# A nanobody against the strand and helix of RaiA

This site on the ribosome-associated translation inhibitor RaiA poses a mixed chemical problem. A strand edge offers backbone hydrogen bonds, while the neighbouring helix sets hydrophobic side chains among charges of both signs. A binder has to cover the hydrophobic ones without stranding the charges.

Target: MKVIELIGFDDFEVETIEDVKRKMMPLADKYSKIFGTENIQSFRLAIETFKKDGGKDTHELTMSINTTKGDFRVKKQGWELLDLVDEVESVMERQIREKKERELKQREGRNA

Starting nanobody: EVQLVESGGGLVQAGGSLRLSCVASGITDSGSSRAWYRQPPGNERDWVATIYGDILFYADSVKGRFTVSRDNAKNTLYLQMNSLEPEDTATYYCWDDSEKIWGQGTLVTVSS

Here is the predicted structure of the unmutated complex.
């Protein structure tokens, strides 16, 4: 079972919310395979919108994955929500890969 | 003909529970995104919860209190609402993303 929390998206247009969900669907499957579904405690996407007089609204998007073996959090700011989703996804993948590589190196150092 | 019909709304005291139903007809894609939205009096329509394939999505304001589910044999979407609060007062609408249609809505009133 996979539950994704979308925080701060209540006011967005239907098509925008559906586009975000469409982008999140494959990520839920991928991270369940990487960590094991039982080990994922939460998977959250949070948005904060900053209204700017005379300018475009700015969004701050935070993607968080909490697991029994560690937590990952990525935050990005910008104007285009769907681009931000892609950006936080890319950074999240890199952070997960880098942590896994560090843990492997630590194990090899202990055994060597 | 494609149609969504909500039912189960009514008057309930704060702290109470209600179960909403949305019966779909003419929609054959059981894996499509199907969602609950709500429109509080005098306000815009807000997203509440979605079931999309095996993935559940919840707005932060209802997480832990509401549960979305689906009975494919009856082609019915459910919203179990627990620990209801006066701010949950709204007309609740069903949405199907594949057909891009709304139901007629069912009114939920939560009194203090």
């Amino acid at each position: 079972m996979k539950v994704i929390e979308l925080i701060g998206f209540d006011d967005f247009e239907v098509e925008t919310i559906e586009d975000v969900k469409r982008k999140m669907m494959p990520l839920a499957d991928k991270y369940s395979k990487i960590f094991g579904t039982e080990n994922i405690q939460s998977f959250r996407l949070a948005i904060e919108t900053f209204k700017k007089d005379g300018g475009k609204d700015t969004h701050e998007l935070t993607m968080s994955i909490n697991t029994t073996k560690g937590d990952f959090r990525v935050k990005k700011q910008g104007w285009e929500l769907l681009d931000l989703v892609d950006e936080v996804e890319s950074v999240m993948e890199r952070q997960i890969r880098e942590k896994k590589e560090r843990e492997l190196k630590q194990r090899e150092g202990r055994n060597a | 003909e494609v149609q969504l019909v909500e039912s189960g709304g009514g008057l309930v005291q704060a702290g109470g529970s209600l179960r909403l139903s949305c019966v779909a007809s003419g929609i054959t894609d059981s894996g499509s995104s199907r969602a609950w939205y709500r429109q509080p009096p005098g306000n815009e329509r807000d997203w509440v919860a979605t079931i999309y394939g095996d993935i559940l999505f919840y707005a932060d304001s209802v997480k832990g209190r509401f549960t979305v589910s689906r009975d494919n044999a009856k082609n019915t979407l459910y919203l179990q609402m627990n620990s209801l609060e006066p701010e949950d007062t709204a007309t609740y609408y069903c949405w199907d993303d594949s057909e891009k249609i709304w139901g007629q809505g069912t009114l939920v009133t939560v009194s203090s």

All structures and binding effects here are computed, not measured. Numbering runs sequentially along each chain and follows no antibody scheme. Each mutant is built on and compared with the incumbent, the best design so far.

## CDR2 and the helix face

Carrying isoleucine 55 to valine, phenylalanine 57 to glutamate and tyrosine 58 to tryptophan, the modelled complex appears far less stable than the incumbent. No reliable pose emerges. Originally, these CDR2 residues cover the target's Lys2, Val3, Ile4, Leu6, Lys21, Met24 and Met25. Burying glutamate there is probably costly, but the edits cannot be separated.

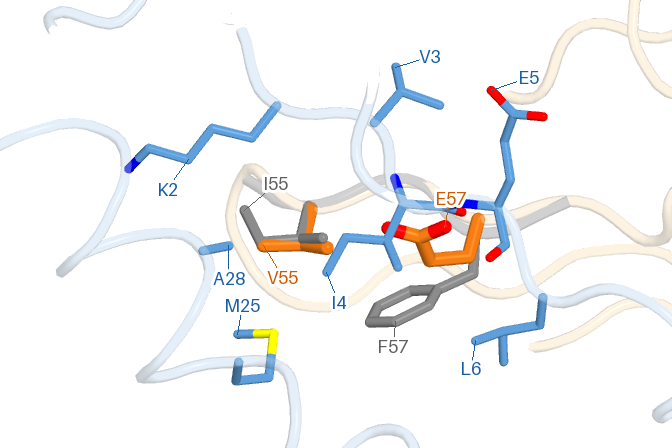
Phenylalanine 57 to glutamate and isoleucine 55 to valine, overlaid on the earlier pose near target Ile4, Leu6 and Met25, with old side chains gray, new ones orange and target residues blue. In every panel, a dashed line is a polar contact in that particular model; the text goes by what most predictions agree on, which may be fewer bonds.

Swap in serine 33 to glycine, tyrosine 52 to leucine and tryptophan 95 to phenylalanine, and the nanobody ends up a weaker predicted binder. Position 33 loses its hydrogen bond to target Glu18, and Leu52 keeps target Met25 but gives up Arg22. Phe95 adds Glu18 to its contact with target Val14, apparently without making up the difference.

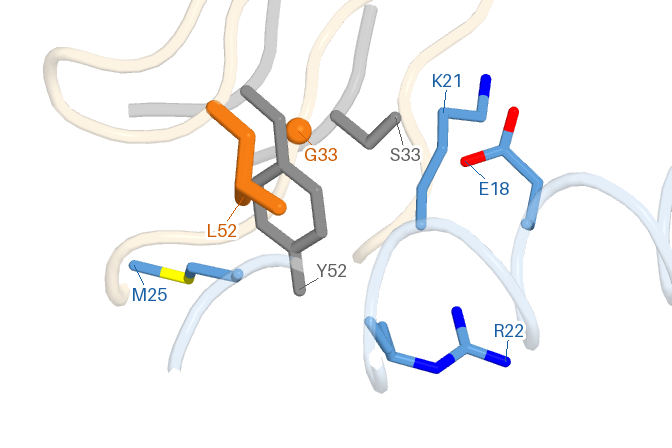
Tyrosine 52 to leucine and serine 33 to glycine, with target Glu18, Arg22 and Met25.

For predicted binding, isoleucine 55 to leucine is detrimental. Leucine still touches target Lys2, Ile4 and Met25 and even reaches Ala28, but binder Tyr58 loses its backbone hydrogen bond to target Leu6. Moving the side-chain branch may disturb the strand pairing.

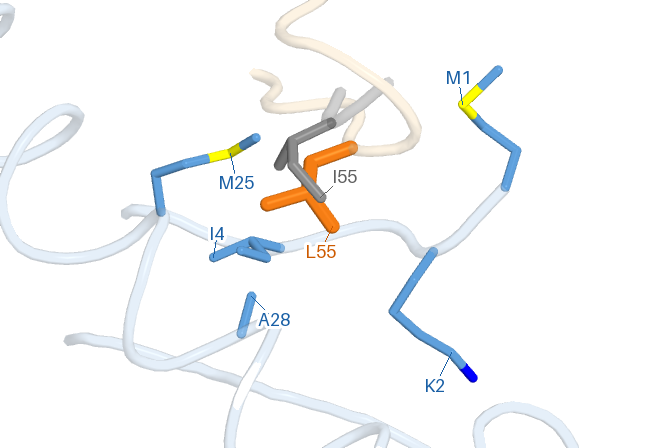
Isoleucine 55 to leucine, with target Lys2, Ile4, Met25 and Ala28.

Introducing tyrosine 52 to arginine, isoleucine 55 to valine and leucine 56 to phenylalanine lowers the computed affinity. The mutant's placement is uncertain. Arginine near the target's Arg22 could be repelled, and the other edits could unsettle the backbone bonds from binder Leu56 to target Lys2 and Ile4.

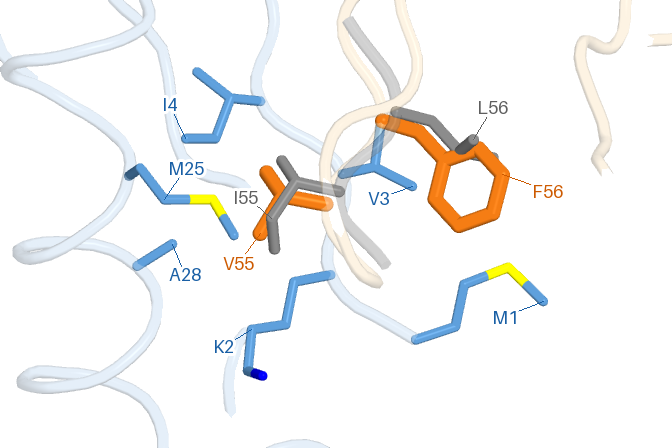
Isoleucine 55 to valine and leucine 56 to phenylalanine, with target Lys2, Val3 and Ile4.

## Between strand and helix

Phenylalanine 57 to aspartate is a large predicted regression from the incumbent. The ring spans target Ile4 and Leu6 on the strand and Lys21, Met24 and Met25 on the helix. Aspartate gives no dependable pose, plausibly because a short, charged group suits this largely hydrophobic pocket poorly.

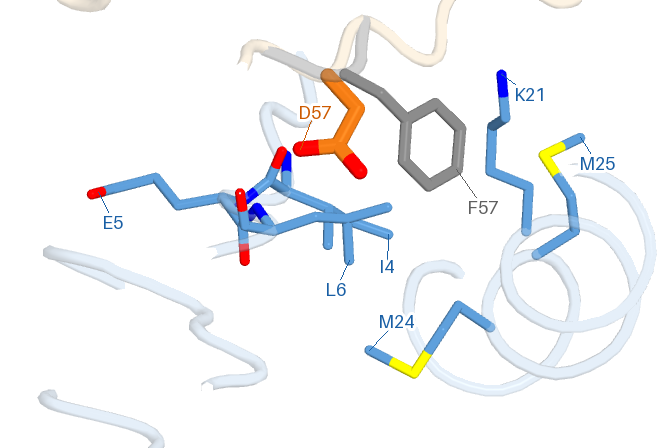
Phenylalanine 57 to aspartate, overlaid on the earlier pose beside target Ile4, Leu6 and Met24.

If phenylalanine 57 to leucine is applied, binding is expected to fall sharply. Again the complex is poorly defined. Hydrophobicity alone seems insufficient, and leucine's forked side chain may have the wrong reach or shape.

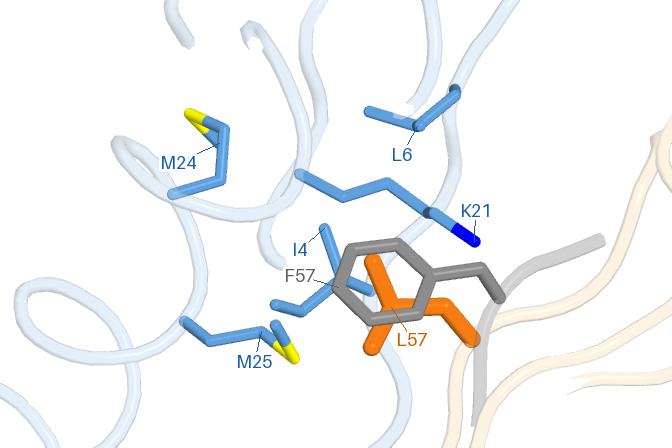
Phenylalanine 57 to leucine, with target Ile4, Leu6 and Met25.

Carrying leucine 56 to valine, the modelled complex appears less stable than the incumbent. Leu56 rests against target Val3 while its backbone pairs with Lys2 and Ile4. Valine usually suits strands, so the lost side-chain reach may matter, though no trustworthy pose confirms this.

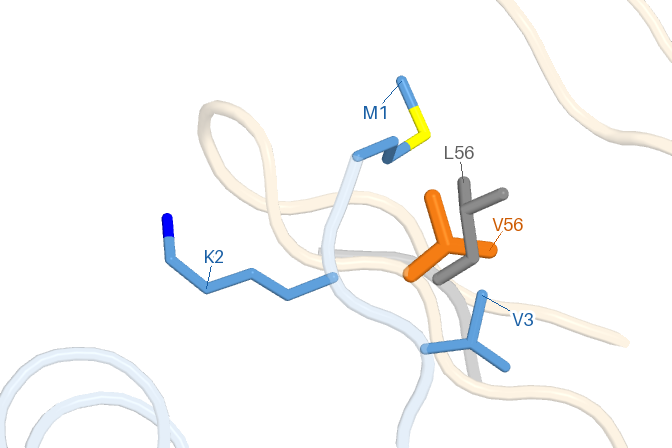
Leucine 56 to valine, with target Met1, Lys2 and Val3.

Swap in tyrosine 52 to aspartate, aspartate 54 to asparagine and phenylalanine 57 to methionine, and the predicted binding ends up much weaker. The mutant has no settled position. It replaces a ring lying on target Arg22 and Met25, a charge grazing Lys2 and the pocket's occupant, so blame cannot be assigned.

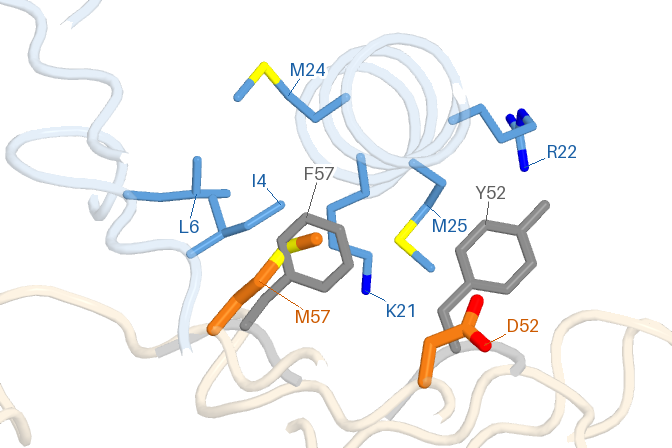
Phenylalanine 57 to methionine and tyrosine 52 to aspartate, with target Leu6, Arg22 and Met25.

## The charged rim and the pocket

As far as computed binding goes, glycine 53 to arginine is beneficial, and this mutant becomes the incumbent. Glycine makes no lasting contact, whereas arginine forms a salt bridge with target Asp29. Binder Asp54 now touches target Met1 and forms a salt bridge with Lys2, though it also nears Asp29. Binder Ser33 loses its bond to target Glu18, but the new charge pairs seem to outweigh that.

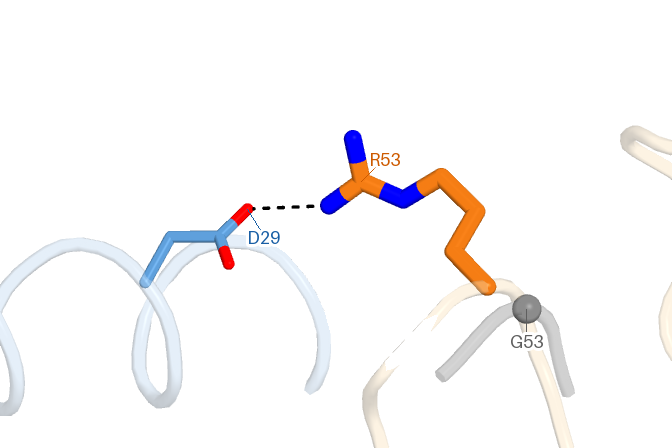
Glycine 53 to arginine, with target Asp29.

Introducing phenylalanine 57 to tyrosine greatly lowers the predicted affinity. Only a hydroxyl is added, yet no convincing pose remains. The pocket between target Ile4, Leu6 and Met24 may offer it neither room nor a partner.

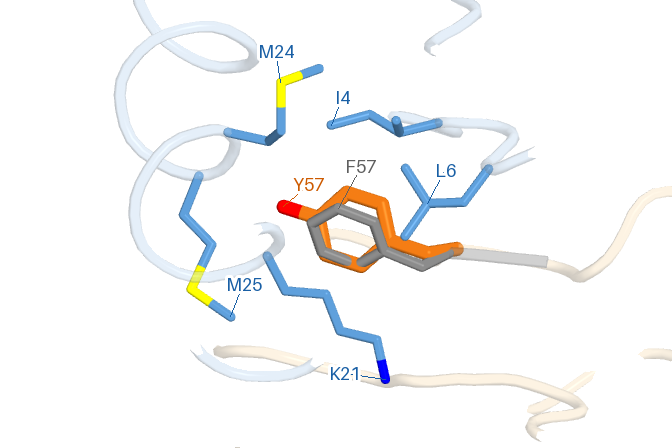
Phenylalanine 57 to tyrosine, overlaid on the earlier pose beside target Ile4, Leu6 and Met24.

Aspartate 97 to asparagine, in CDR3, is a computed regression from the incumbent. The amide touches target Glu18 without the former charge repulsion, but forfeits the salt bridge to Arg22. That bridge seems worth more than the repulsion costs.

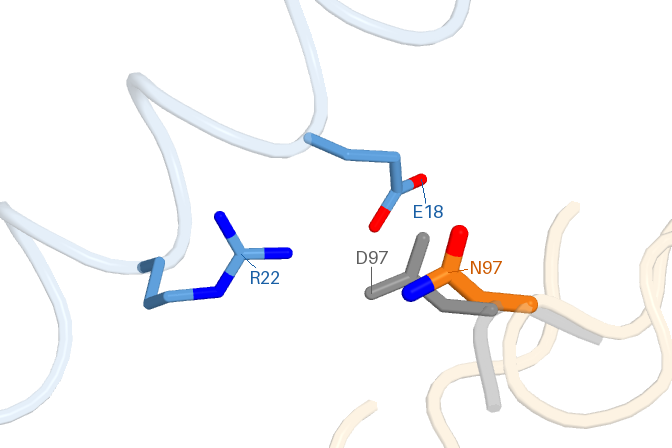
Aspartate 97 to asparagine, with target Glu18 and Arg22.

If phenylalanine 57 to tryptophan, tyrosine 58 to aspartate and aspartate 97 to arginine are applied, modelled binding drops steeply. The pose is unreliable. Crowding the pocket, uncovering target Val3 and setting a positive charge against target Arg22 could each contribute.

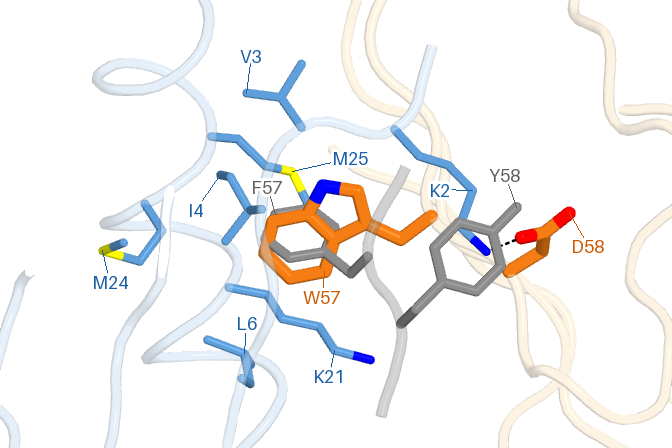
Phenylalanine 57 to tryptophan and tyrosine 58 to aspartate, with target Val3, Ile4 and Leu6.

Carrying phenylalanine 57 to aspartate, now alongside Arg53, the predicted complex appears far less stable than the incumbent. As before, no clear pose replaces the ring's contacts. The added charge pairs apparently cannot offset a carboxylate in the pocket.

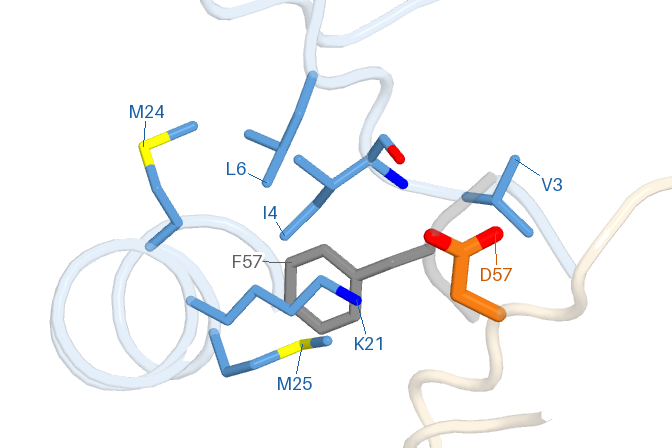
Phenylalanine 57 to aspartate, with target Ile4, Leu6 and Met25.

Swap in phenylalanine 57 to methionine on its own, and the nanobody ends up a stronger predicted binder and the new incumbent. Methionine keeps target Ile4, Leu6, Lys21 and Met25 but drops Met24, while binder Arg53 nears the like-charged target Lys2. These contacts do not explain the gain, though a flexible, unbranched chain may fit where leucine does not. Methionine's earlier poor showing probably reflects its companion edits or the absence of Arg53.

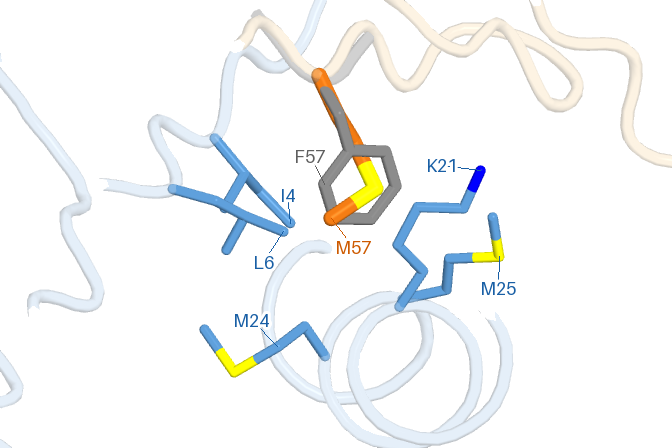
Phenylalanine 57 to methionine, with target Ile4, Leu6, Lys21 and Met25.

## Along the paired strands and their flanks

For modelled binding, isoleucine 55 to alanine is strongly detrimental. In the incumbent, Ile55 fills the space among target Lys2, Ile4, Met25 and Ala28. A methyl group probably leaves a gap, and the mutant cannot be placed with confidence.

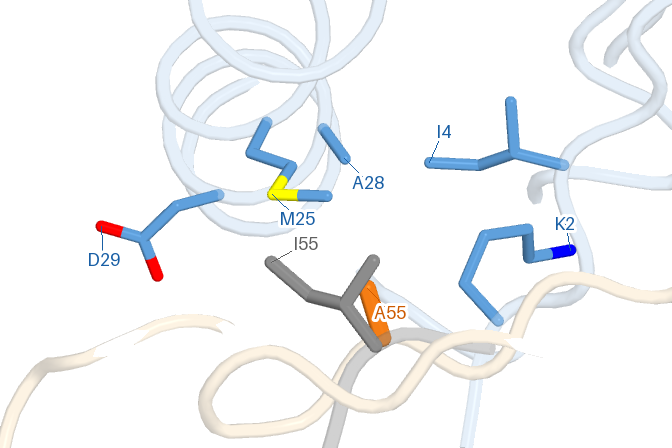
Isoleucine 55 to alanine, with target Lys2, Ile4, Met25 and Ala28.

Introducing alanine 59 to proline raises the computed affinity, and the edit is kept. Both residues only brush target Leu6 and Asp10, so contacts offer no explanation. Proline may stiffen the backbone just beyond the paired segment.

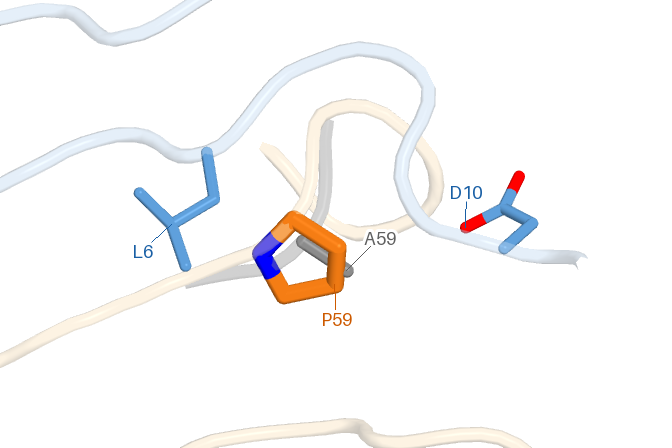
Alanine 59 to proline, with target Leu6 and Asp10.

Together, threonine 28 to isoleucine, alanine 35 to serine and tyrosine 52 to serine are a predicted improvement on the incumbent, and all carry forward. In CDR1, Ser35 turns a glancing contact into a hydrogen bond with target Lys21, while position 28 has no steady target contact before or after. Ser52 still touches target Met25. The new bond is a plausible contributor, but no edit is isolated.

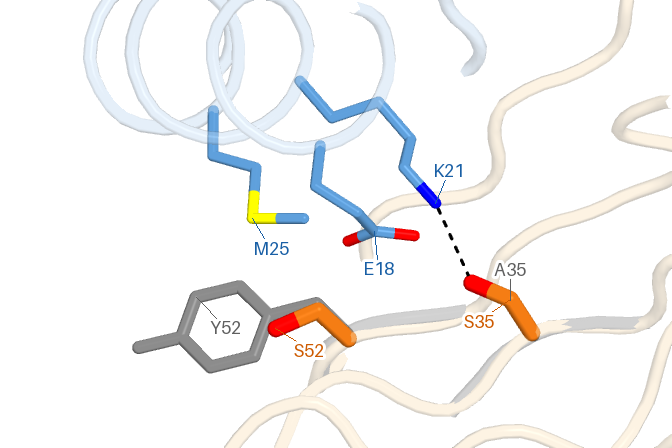
Alanine 35 to serine and tyrosine 52 to serine, with target Glu18, Lys21 and Met25.

If serine 52 to tryptophan is applied, binding is expected to go down. Tryptophan touches target Met25 just as serine does. Its bulk finds no further partner and may be awkward to accommodate.

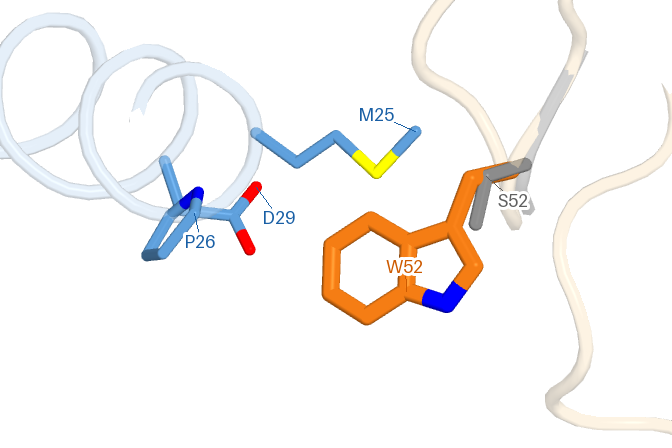
Serine 52 to tryptophan, with target Met25, Pro26 and Asp29.

Carrying tyrosine 58 to valine, the computed complex appears much less stable than the incumbent. The backbone bonds to target Ile4 and Leu6 survive, but contact with Val3 disappears. Binder Asp54 also leaves target Met1, and binder Asp60 loses its backbone bond to Leu6. A new hydrogen bond from binder Tyr37 to target Lys21 does not compensate, suggesting that the ring helps seat the whole strand.

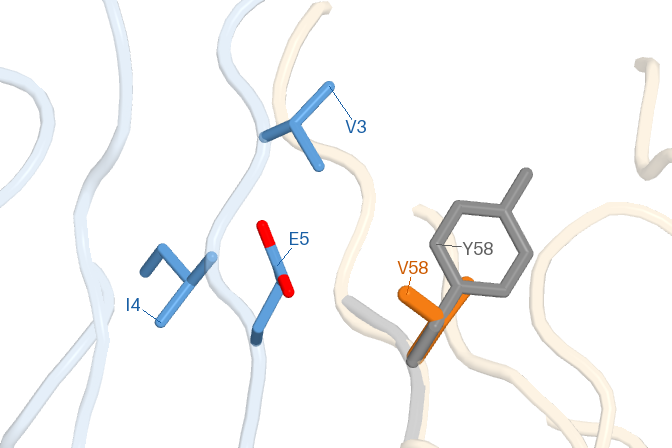
Tyrosine 58 to valine, with target Val3, Ile4 and Glu5.

## What RaiA asks of a binder

The best design overall carries Ile28, Ser35, Ser52, Arg53, Met57 and Pro59. It has a confidently modelled interface and is predicted to bind far better than the start.

Final nanobody: EVQLVESGGGLVQAGGSLRLSCVASGIIDSGSSRSWYRQPPGNERDWVATISRDILMYPDSVKGRFTVSRDNAKNTLYLQMNSLEPEDTATYYCWDDSEKIWGQGTLVTVSS

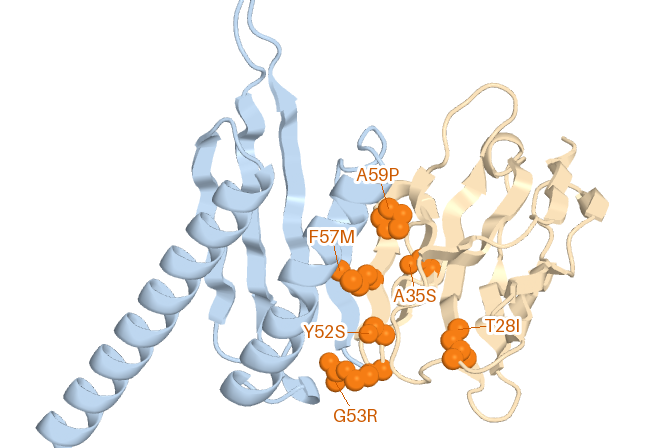
The final complex, with the target pale blue, the binder pale orange and side chains that differ from the start as orange spheres.

The predictions favor a CDR2 strand paired with the backbone of target Lys2, Ile4 and Leu6. On the binder, Leu56 and Tyr58 cover target Val3, while Ile55 and Met57 reach between strand and helix. Position 57 is selective: methionine does best and phenylalanine is tolerated.

Around this core, the models favor complementary charges, with binder Arg53 on target Asp29, binder Asp54 on target Lys2 and binder Asp97 on target Arg22. Binder Ser35 and Thr50 offer hydroxyls to target Lys21. Serine suffices at 52, and proline helps at 59.

The predictions argue against aspartate, leucine or tyrosine at 57, leucine or alanine at 55, valine at 56 or 58, tryptophan at 52, and neutralizing Asp97.